Biochemist: The target is a DUF3781 domain-containing protein from Lactobacillaceae, and the site spans helices, strands and loops. Its sequence is MPANPELLASIKNQVCYTDLVYQRVNKKLKVDFSRSEIEKLVQDILSDDQTTVEKQGKNYYVSGLAYSTRLTINSFNFRLIAADRL

The starting binder is an antibody Fv: VH: QVQLQQSGPRLVRPSQTLSLTCAISGDSVSSKSASWSWIRQSPSRGLEWLGRTYYSAEWSDDYAVSVKSRITVNPDTSRNQFTLQLNSVTPEDTALYYCAREERTDSLLGLYIDYWGQGTLVTVSS VL: QSALTQPASVSGSPGQSITISCTGTSSDGASINYVSWYQQHPDKAPKVLLYEVSKRPSGVSSRFSGSKSGNTASLTISGLQAEDQADYHCSSGGLFAPTVFGGGTKLTVL

In silico complex, binder last:
Amino acid sequence: MPANPELLASIKNQVCYTDLVYQRVNKKLKVDFSRSEIEKLVQDILSDDQTTVEKQGKNYYVSGLAYSTRLTINSFNFRLIAADRL
Amino acid sequence: QVQLQQSGPRLVRPSQTLSLTCAISGDSVSSKSASWSWIRQSPSRGLEWLGRTYYSAEWSDDYAVSVKSRITVNPDTSRNQFTLQLNSVTPEDTALYYCAREERTDSLLGLYIDYWGQGTLVTVSS
Amino acid sequence: QSALTQPASVSGSPGQSITISCTGTSSDGASINYVSWYQQHPDKAPKVLLYEVSKRPSGVSSRFSGSKSGNTASLTISGLQAEDQADYHCSSGGLFAPTVFGGGTKLTVL
Repeated sequence: MPANPELLASIKNQVCYTDLVYQRVNKKLKVDFSRSEIEKLVQDILSDDQTTVEKQGKNYYVSGLAYSTRLTINSFNFRLIAADRL
Repeated sequence: QVQLQQSGPRLVRPSQTLSLTCAISGDSVSSKSASWSWIRQSPSRGLEWLGRTYYSAEWSDDYAVSVKSRITVNPDTSRNQFTLQLNSVTPEDTALYYCAREERTDSLLGLYIDYWGQGTLVTVSS
Repeated sequence: QSALTQPASVSGSPGQSITISCTGTSSDGASINYVSWYQQHPDKAPKVLLYEVSKRPSGVSSRFSGSKSGNTASLTISGLQAEDQADYHCSSGGLFAPTVFGGGTKLTVL
């Protein structure tokens, strides 16, 4: 069961993107995904039963184990900040 | 029709490097939809995925934890092939080695193997 | 490293249906992200039967079907035939992560 499924659902409904984050995601993951593909990846991670979330400071750190990917999301405005390989 | 043709030595001595080559026809090693992998099979361990190389924005690799310190998978775009190098082999590396194409599924990151090479039985022995 | 658990063997008679299970764990990277199934006859390379749990590539008989519940995927072979006698392997894989295989299941057709 995912840890804190109510928080993950809340993040899933509110996550948002700045124009520059798409370039940052592609650079950090070393891929060439379109904007819609990046948004789909983020939604899939947030929906996965094995995904966990931890708040540290001002950010949520979302670990998508099934995707070997961690998302960093600002906890005040829900902007995606980064995606990193686990 | 994609075909994967393997070549390389069948006997390797302990402590040496195992090197195998997989030539690709019907596709490009730099195809963005595919990843190129090596898998081995032995009676004691069954099928064991070793690693892959793939091109998206740049060349990237993923390796099995068990061999990560000893393995390299290299693409060769000029010859349309990819290679396996496994360093410091022991008799436990004796196996039937396959190259494979991992094809991307609709899920963006998901992969499955749609083409396998013919297999190369490599014996590691003194 | 078999992070996916399959029964070592199963058997059935011609015309019957059989099911082969493939179970991962949530704690060890054995999480099944996108399960695929491979059939391997003796002295031959494996060939794909199913991917993404239940999708069949062109040319694969509809006698092969797949499902997933929780952390267990299943391959079902209906109308069992002598040529179905083979080894069957499950796998889960995706970019950024190692692909993993189950230990394999030997199917005997009685």

How do they meet?

Structural biologist: All structures here, and all judgments of stronger, weaker or unchanged binding, are computed rather than measured. Numbering is sequential along each chain. I mark binder residues heavy or light; the rest are the target's.

Heavy CDR2 lies along target K30, V31 and D32, heavy CDR3 covers F33 and its neighbours, and light F96 rests against L29, V31 and R85. Salt bridges join heavy K32 to D32, heavy E58 to K30, and heavy D62 to R85.

Biochemist: Where does heavy S56L stand relative to the start?

Structural biologist: Ahead in predicted binding, so it becomes the current lead. This CDR2 serine touches V31 and hydrogen-bonds to the D32 backbone. Leucine keeps only the V31 contact, and heavy Y54 loses its hydrogen bond to R85. Covering valine with a larger nonpolar side chain probably outweighs both losses.

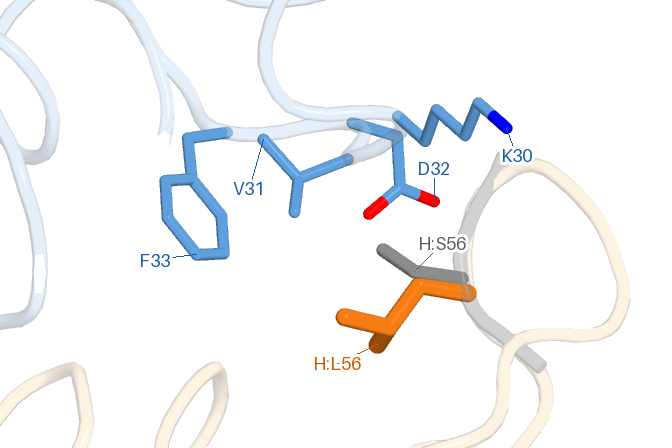
Heavy S56L near target V31 and D32, with the old side chain gray, the new one orange and target residues blue. These views use one predicted model apiece and draw its polar contacts as dashes; the text follows the consensus of the predictions, so the two can differ.

Biochemist: Would heavy L108I disrupt binding?

Structural biologist: No, predicted binding looks undisturbed, and the current lead stays. Both isomers pack from CDR3 against F33 and E37. Isoleucine also reaches K40, without evident benefit.

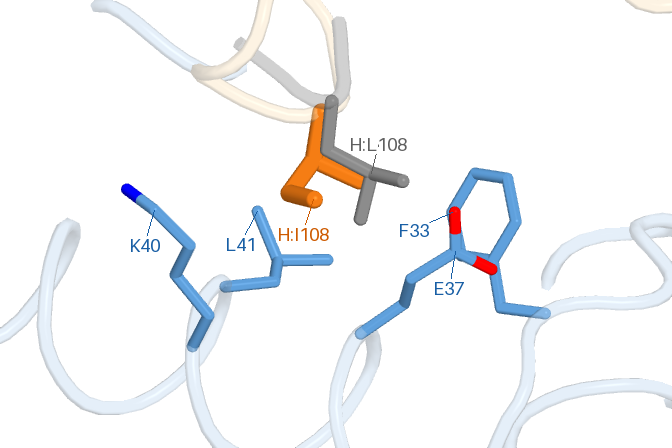
Heavy L108I beside target F33, E37, K40 and L41.

Biochemist: Is heavy S60W beneficial, detrimental or neutral?

Structural biologist: Detrimental, by prediction. The CDR2 serine only grazes K30, whereas tryptophan lies against K30 and R85 and hydrogen-bonds to the K30 backbone. Light Y34 also engages Y67. These added contacts do not explain the decline.

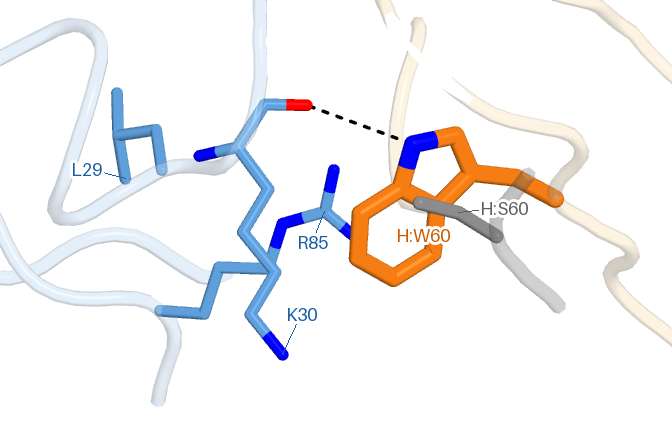
Heavy S60W beside target L29, K30 and R85.

Biochemist: How does light A30V compare with the current lead?

Structural biologist: Level in computed binding, so it is not kept. Either CDR1 residue hydrogen-bonds to Q50 through its own backbone, which may be why the side chain matters little.

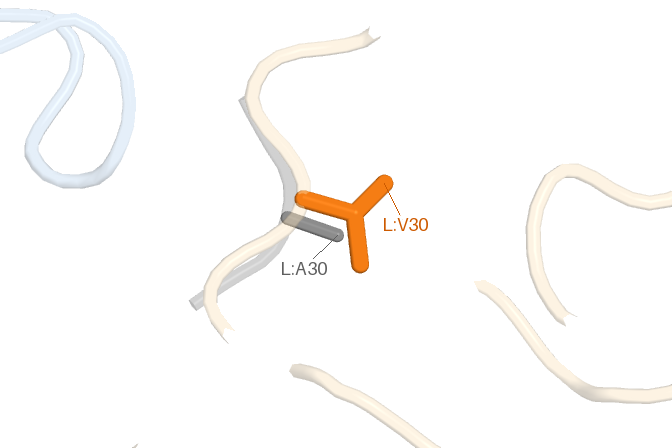
Light A30V, with no target residue close enough to draw.

Biochemist: Does heavy L108K impair binding?

Structural biologist: No, modelled binding is about the same, and leucine stays. Lysine's long hydrocarbon stem preserves the packing on F33 and E37, while its charged tip forms a salt bridge with E37. Heavy A57 and light Y34 gain contacts too. The cost of stripping water from the charges may offset those gains.

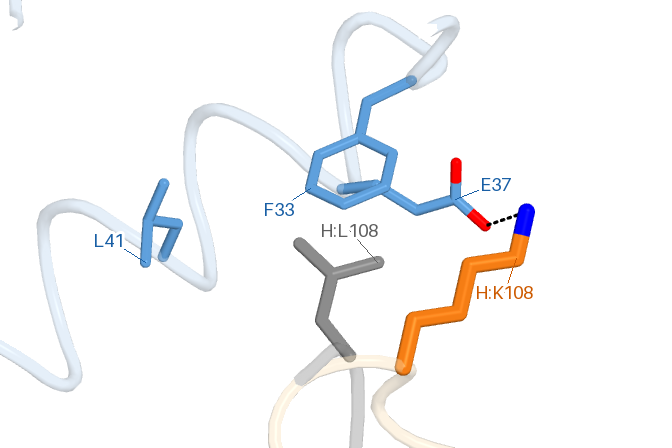
Heavy L108K beside target F33, E37 and L41.

Biochemist: Which label fits light N33G: beneficial, detrimental or neutral?

Structural biologist: Beneficial in the predictions, and this candidate becomes the current lead. Asparagine brushes D48, and glycine hardly meets A66, but their CDR1 neighbours gain hydrogen bonds to Q50, from light S31 and the light I32 backbone. Glycine's flexibility plausibly lets the loop settle against the target.

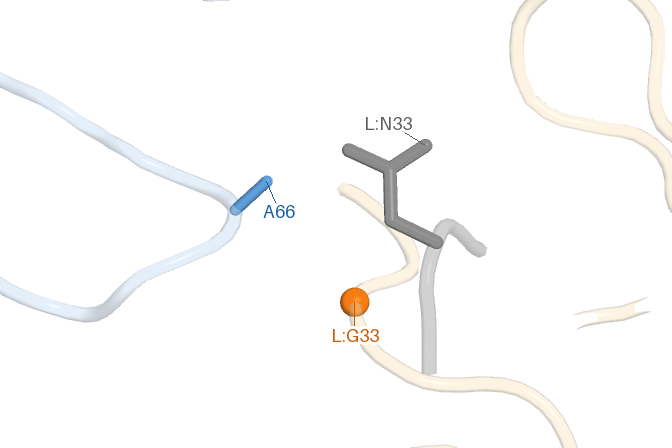
Light N33G near target A66, with the old binder laid onto the new pose.

Biochemist: Where does light F96E rank?

Structural biologist: Far behind the current lead in predicted binding. The CDR3 phenylalanine contacts L29, V31 and R85, with a backbone hydrogen bond to R85. The glutamate candidate cannot be placed reliably, so its contacts are unknown. A charge probably suits this largely nonpolar patch poorly, despite the nearby arginine.

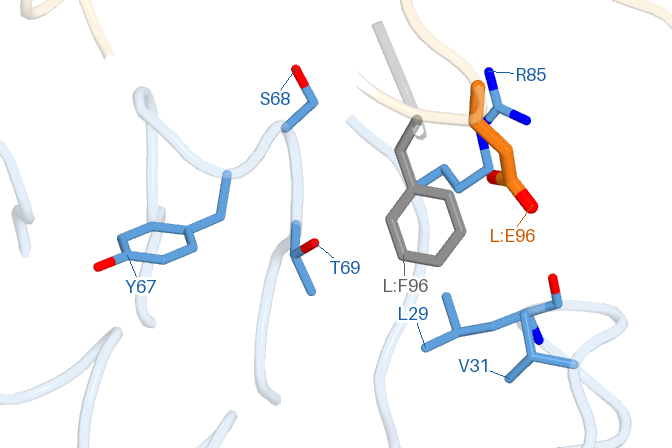
Light F96E laid onto the earlier design's pose, near target L29, V31 and R85.

Biochemist: Would heavy L56G disrupt binding?

Structural biologist: Yes, binding is predicted to weaken. Leucine's packing on V31 disappears, and glycine merely skims K30. Light S31 picks up L65, but that apparently cannot replace the nonpolar contact.

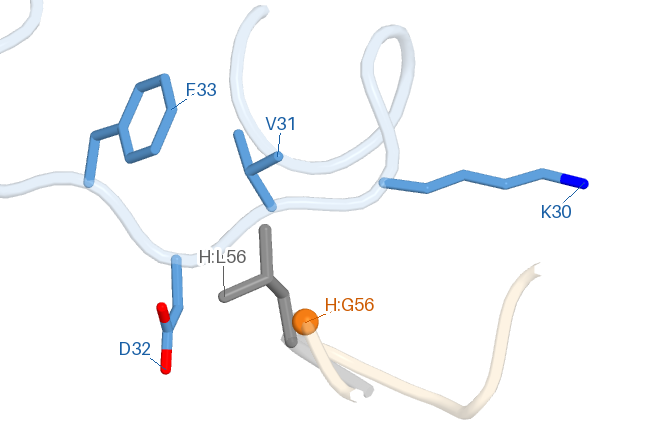
Heavy L56G beside target K30, V31, D32 and F33.

Biochemist: How would you classify light A97R?

Structural biologist: Detrimental, as modelled. This CDR3 alanine scarcely reaches S68. Arginine rests on A66 and hydrogen-bonds to its backbone, but the light I32 backbone loses its bond to Q50. The long side chain may unsettle neighbouring CDR1.

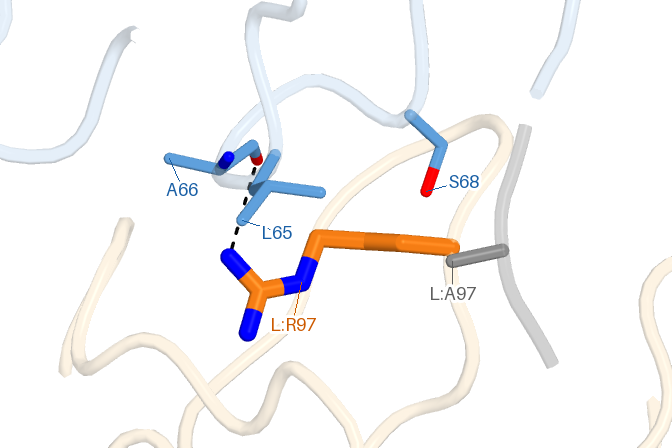
Light A97R beside target L65, A66 and S68.

Biochemist: Where does heavy K32N + light Y34I stand?

Structural biologist: Behind the current lead, by prediction. In heavy CDR1, asparagine gives up the salt bridge to D32 and finds no stable contact. In light CDR1, isoleucine packs against Y67, where tyrosine only brushes A66 and Y67, and light I32 loses its Q50 bond. The missing salt bridge is a plausible cause, but neither mutation is tested alone.

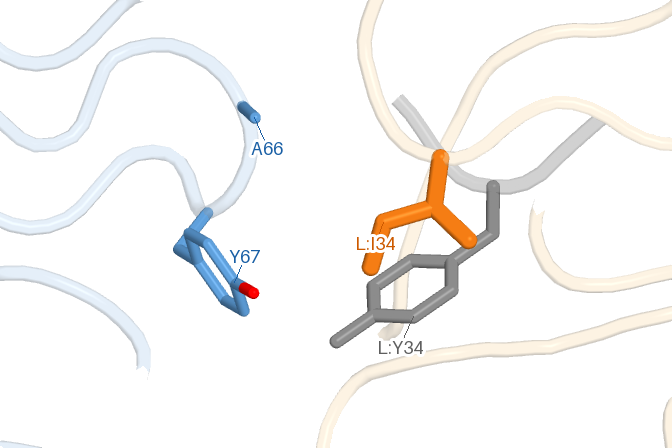
Light Y34I beside target A66 and Y67.

Biochemist: Does heavy L108G + light F96E disturb binding?

Structural biologist: Yes, predicted binding falls sharply. The mutations remove side chains covering F33 and E37 on one side and L29, V31 and R85 on the other, and no trustworthy bound arrangement emerges. Light F96E does similar damage alone, so the glycine's share is unknown.

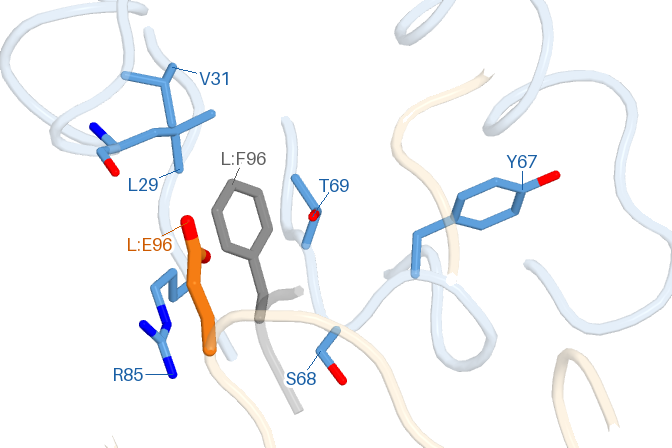
Light F96E superimposed on the earlier design's pose, with target L29, V31, Y67 and R85.

Biochemist: What label goes on heavy L108F + light G33R?

Structural biologist: Strongly detrimental in the predictions. Phenylalanine adds L41 to leucine's contacts, and arginine, unlike glycine, forms a salt bridge with D48 and a hydrogen bond to Y67. However, the binder shifts: light S31 and light I32 lose their Q50 bonds, and the light F96 backbone switches from R85 to S68. Crowding by either larger residue could be responsible.

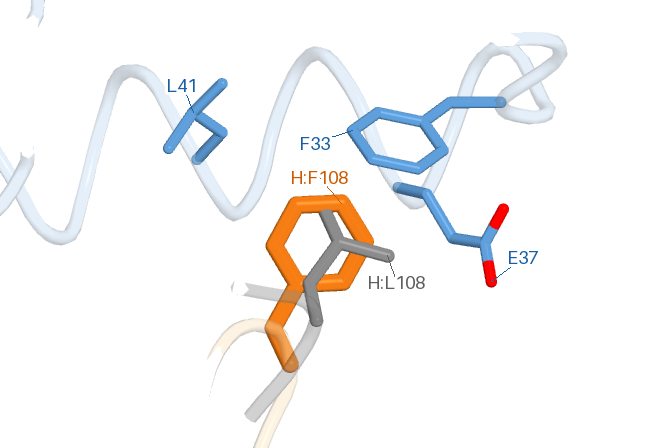
Heavy L108F beside target F33, E37 and L41.

Biochemist: How does heavy L56K compare with the current lead?

Structural biologist: Far behind in computed binding. Lysine touches V31 as leucine does, and heavy R104 even gains a salt bridge to E37, so the contacts leave this unexplained. A positive charge beside nonpolar V31 and near K30 may be costly.

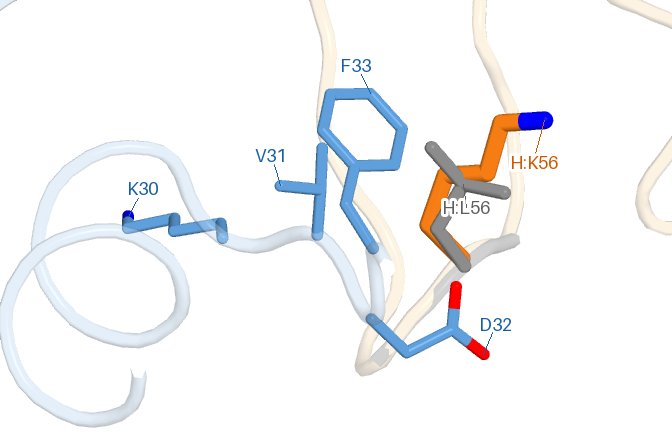
Heavy L56K beside target K30, V31, D32 and F33.

Biochemist: Would heavy L108F alone disrupt binding?

Structural biologist: Yes, severely, the predictions say. The ring keeps F33 and E37 and adds L41, while light S31 gains A66. Since leucine, isoleucine and lysine are all tolerated, I suspect a broad, rigid ring fits poorly. This mutation could suffice to explain the earlier pairing with light G33R.

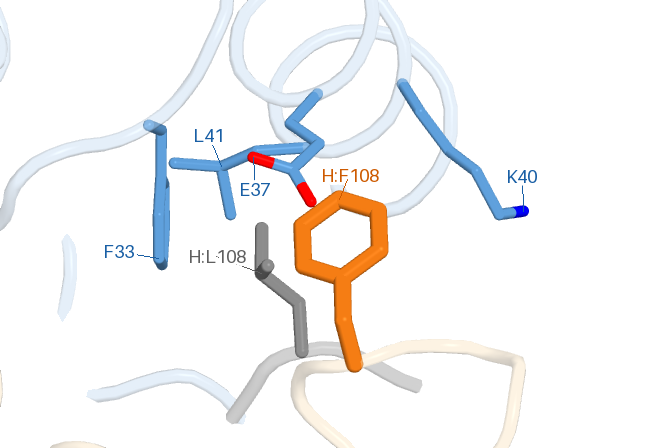
Heavy L108F among target F33, E37, K40 and L41.

Biochemist: Is light G33Y beneficial, detrimental or neutral?

Structural biologist: Detrimental to expected binding. Tyrosine lies against A66, which glycine hardly reaches, and heavy Y54 regains its R85 hydrogen bond. But light I32 loses its backbone bond to Q50, consistent with glycine allowing a loop shape that larger residues hinder.

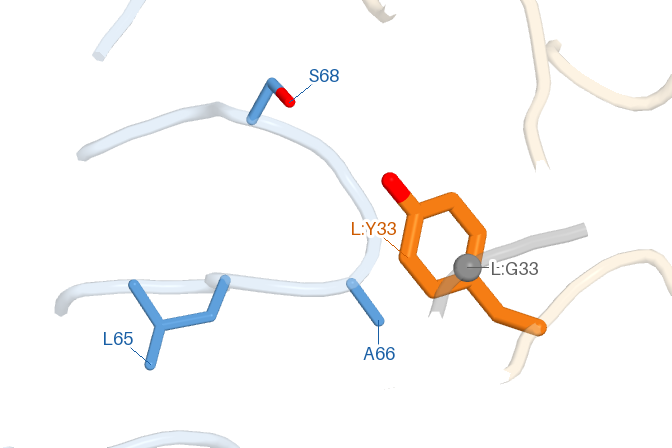
Light G33Y beside target L65, A66 and S68.

Biochemist: Where does heavy A57S stand?

Structural biologist: Level with the current lead in predicted binding, so alanine stays. Serine preserves this CDR2 position's V31 contact and adds a hydrogen bond to the K30 backbone, while light S31 gains L65. The new bond may simply replace one to water.

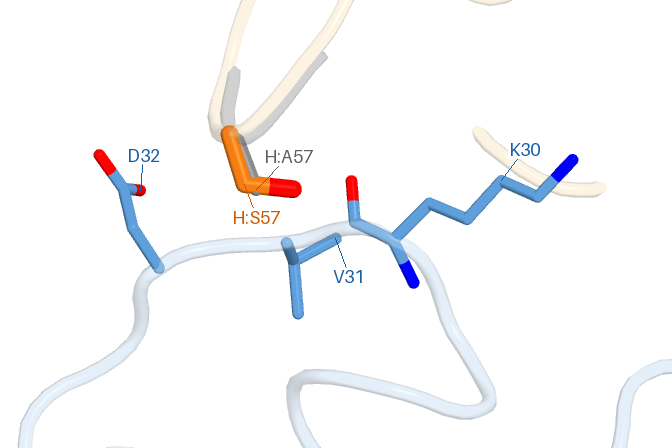
Heavy A57S beside target K30, V31 and D32.

Biochemist: Would heavy L108I + light Y34F disrupt binding?

Structural biologist: No, it enhances predicted binding and becomes the current lead. Isoleucine again adds K40 to F33 and E37. Phenylalanine, lacking tyrosine's hydroxyl, turns a glancing contact into packing against Y67. Heavy L108I alone is neutral in an earlier lead, which hints at a role for the ring, but light Y34F is never isolated, so the credit belongs to the pair.

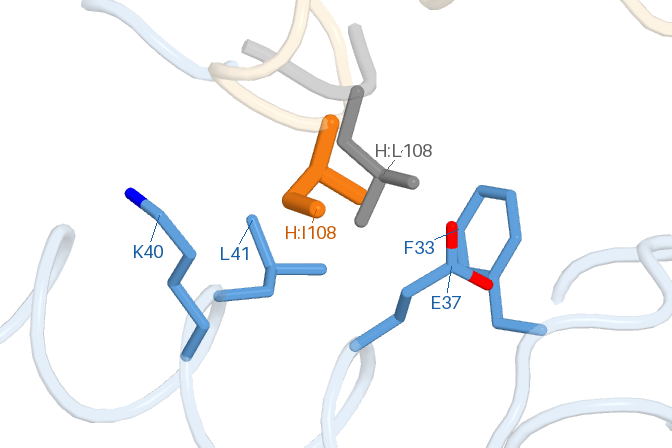
Heavy L108I among target F33, E37, K40 and L41.

Biochemist: Which candidate is best overall?

Structural biologist: The one carrying heavy S56L + heavy L108I + light N33G + light Y34F. Its interface is confidently modelled, and its predicted binding is far better than the start's. Its sequence is VH: QVQLQQSGPRLVRPSQTLSLTCAISGDSVSSKSASWSWIRQSPSRGLEWLGRTYYLAEWSDDYAVSVKSRITVNPDTSRNQFTLQLNSVTPEDTALYYCAREERTDSILGLYIDYWGQGTLVTVSS VL: QSALTQPASVSGSPGQSITISCTGTSSDGASIGFVSWYQQHPDKAPKVLLYEVSKRPSGVSSRFSGSKSGNTASLTISGLQAEDQADYHCSSGGLFAPTVFGGGTKLTVL

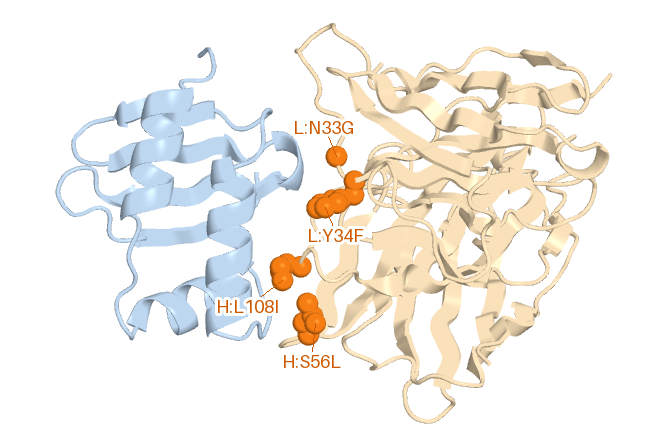
The whole final complex, with the target pale blue, the binder pale orange and side chains that differ from the start as orange spheres.

Biochemist: So what does this target want from a binder?

Structural biologist: The predictions favor a nonpolar centre with well-sized side chains: heavy L56 on V31 and F33, heavy I108 or leucine on F33 and E37, and the rings of light F96 on L29, V31 and R85 and light F34 on Y67. Heavy L109, never varied, covers F33, L41 and Y67. Around these, they favor light G33, with its loop hydrogen-bonded to Q50, and the best candidate retains salt bridges from heavy K32 to D32 and heavy D62 to R85.

They disfavor glutamate at light 96, lysine or glycine at heavy 56, phenylalanine at heavy 108, and the bulky replacements at heavy 60, light 33 and light 97. Several of those add contacts yet weaken predicted binding, so fit appears to matter more than extra contacts.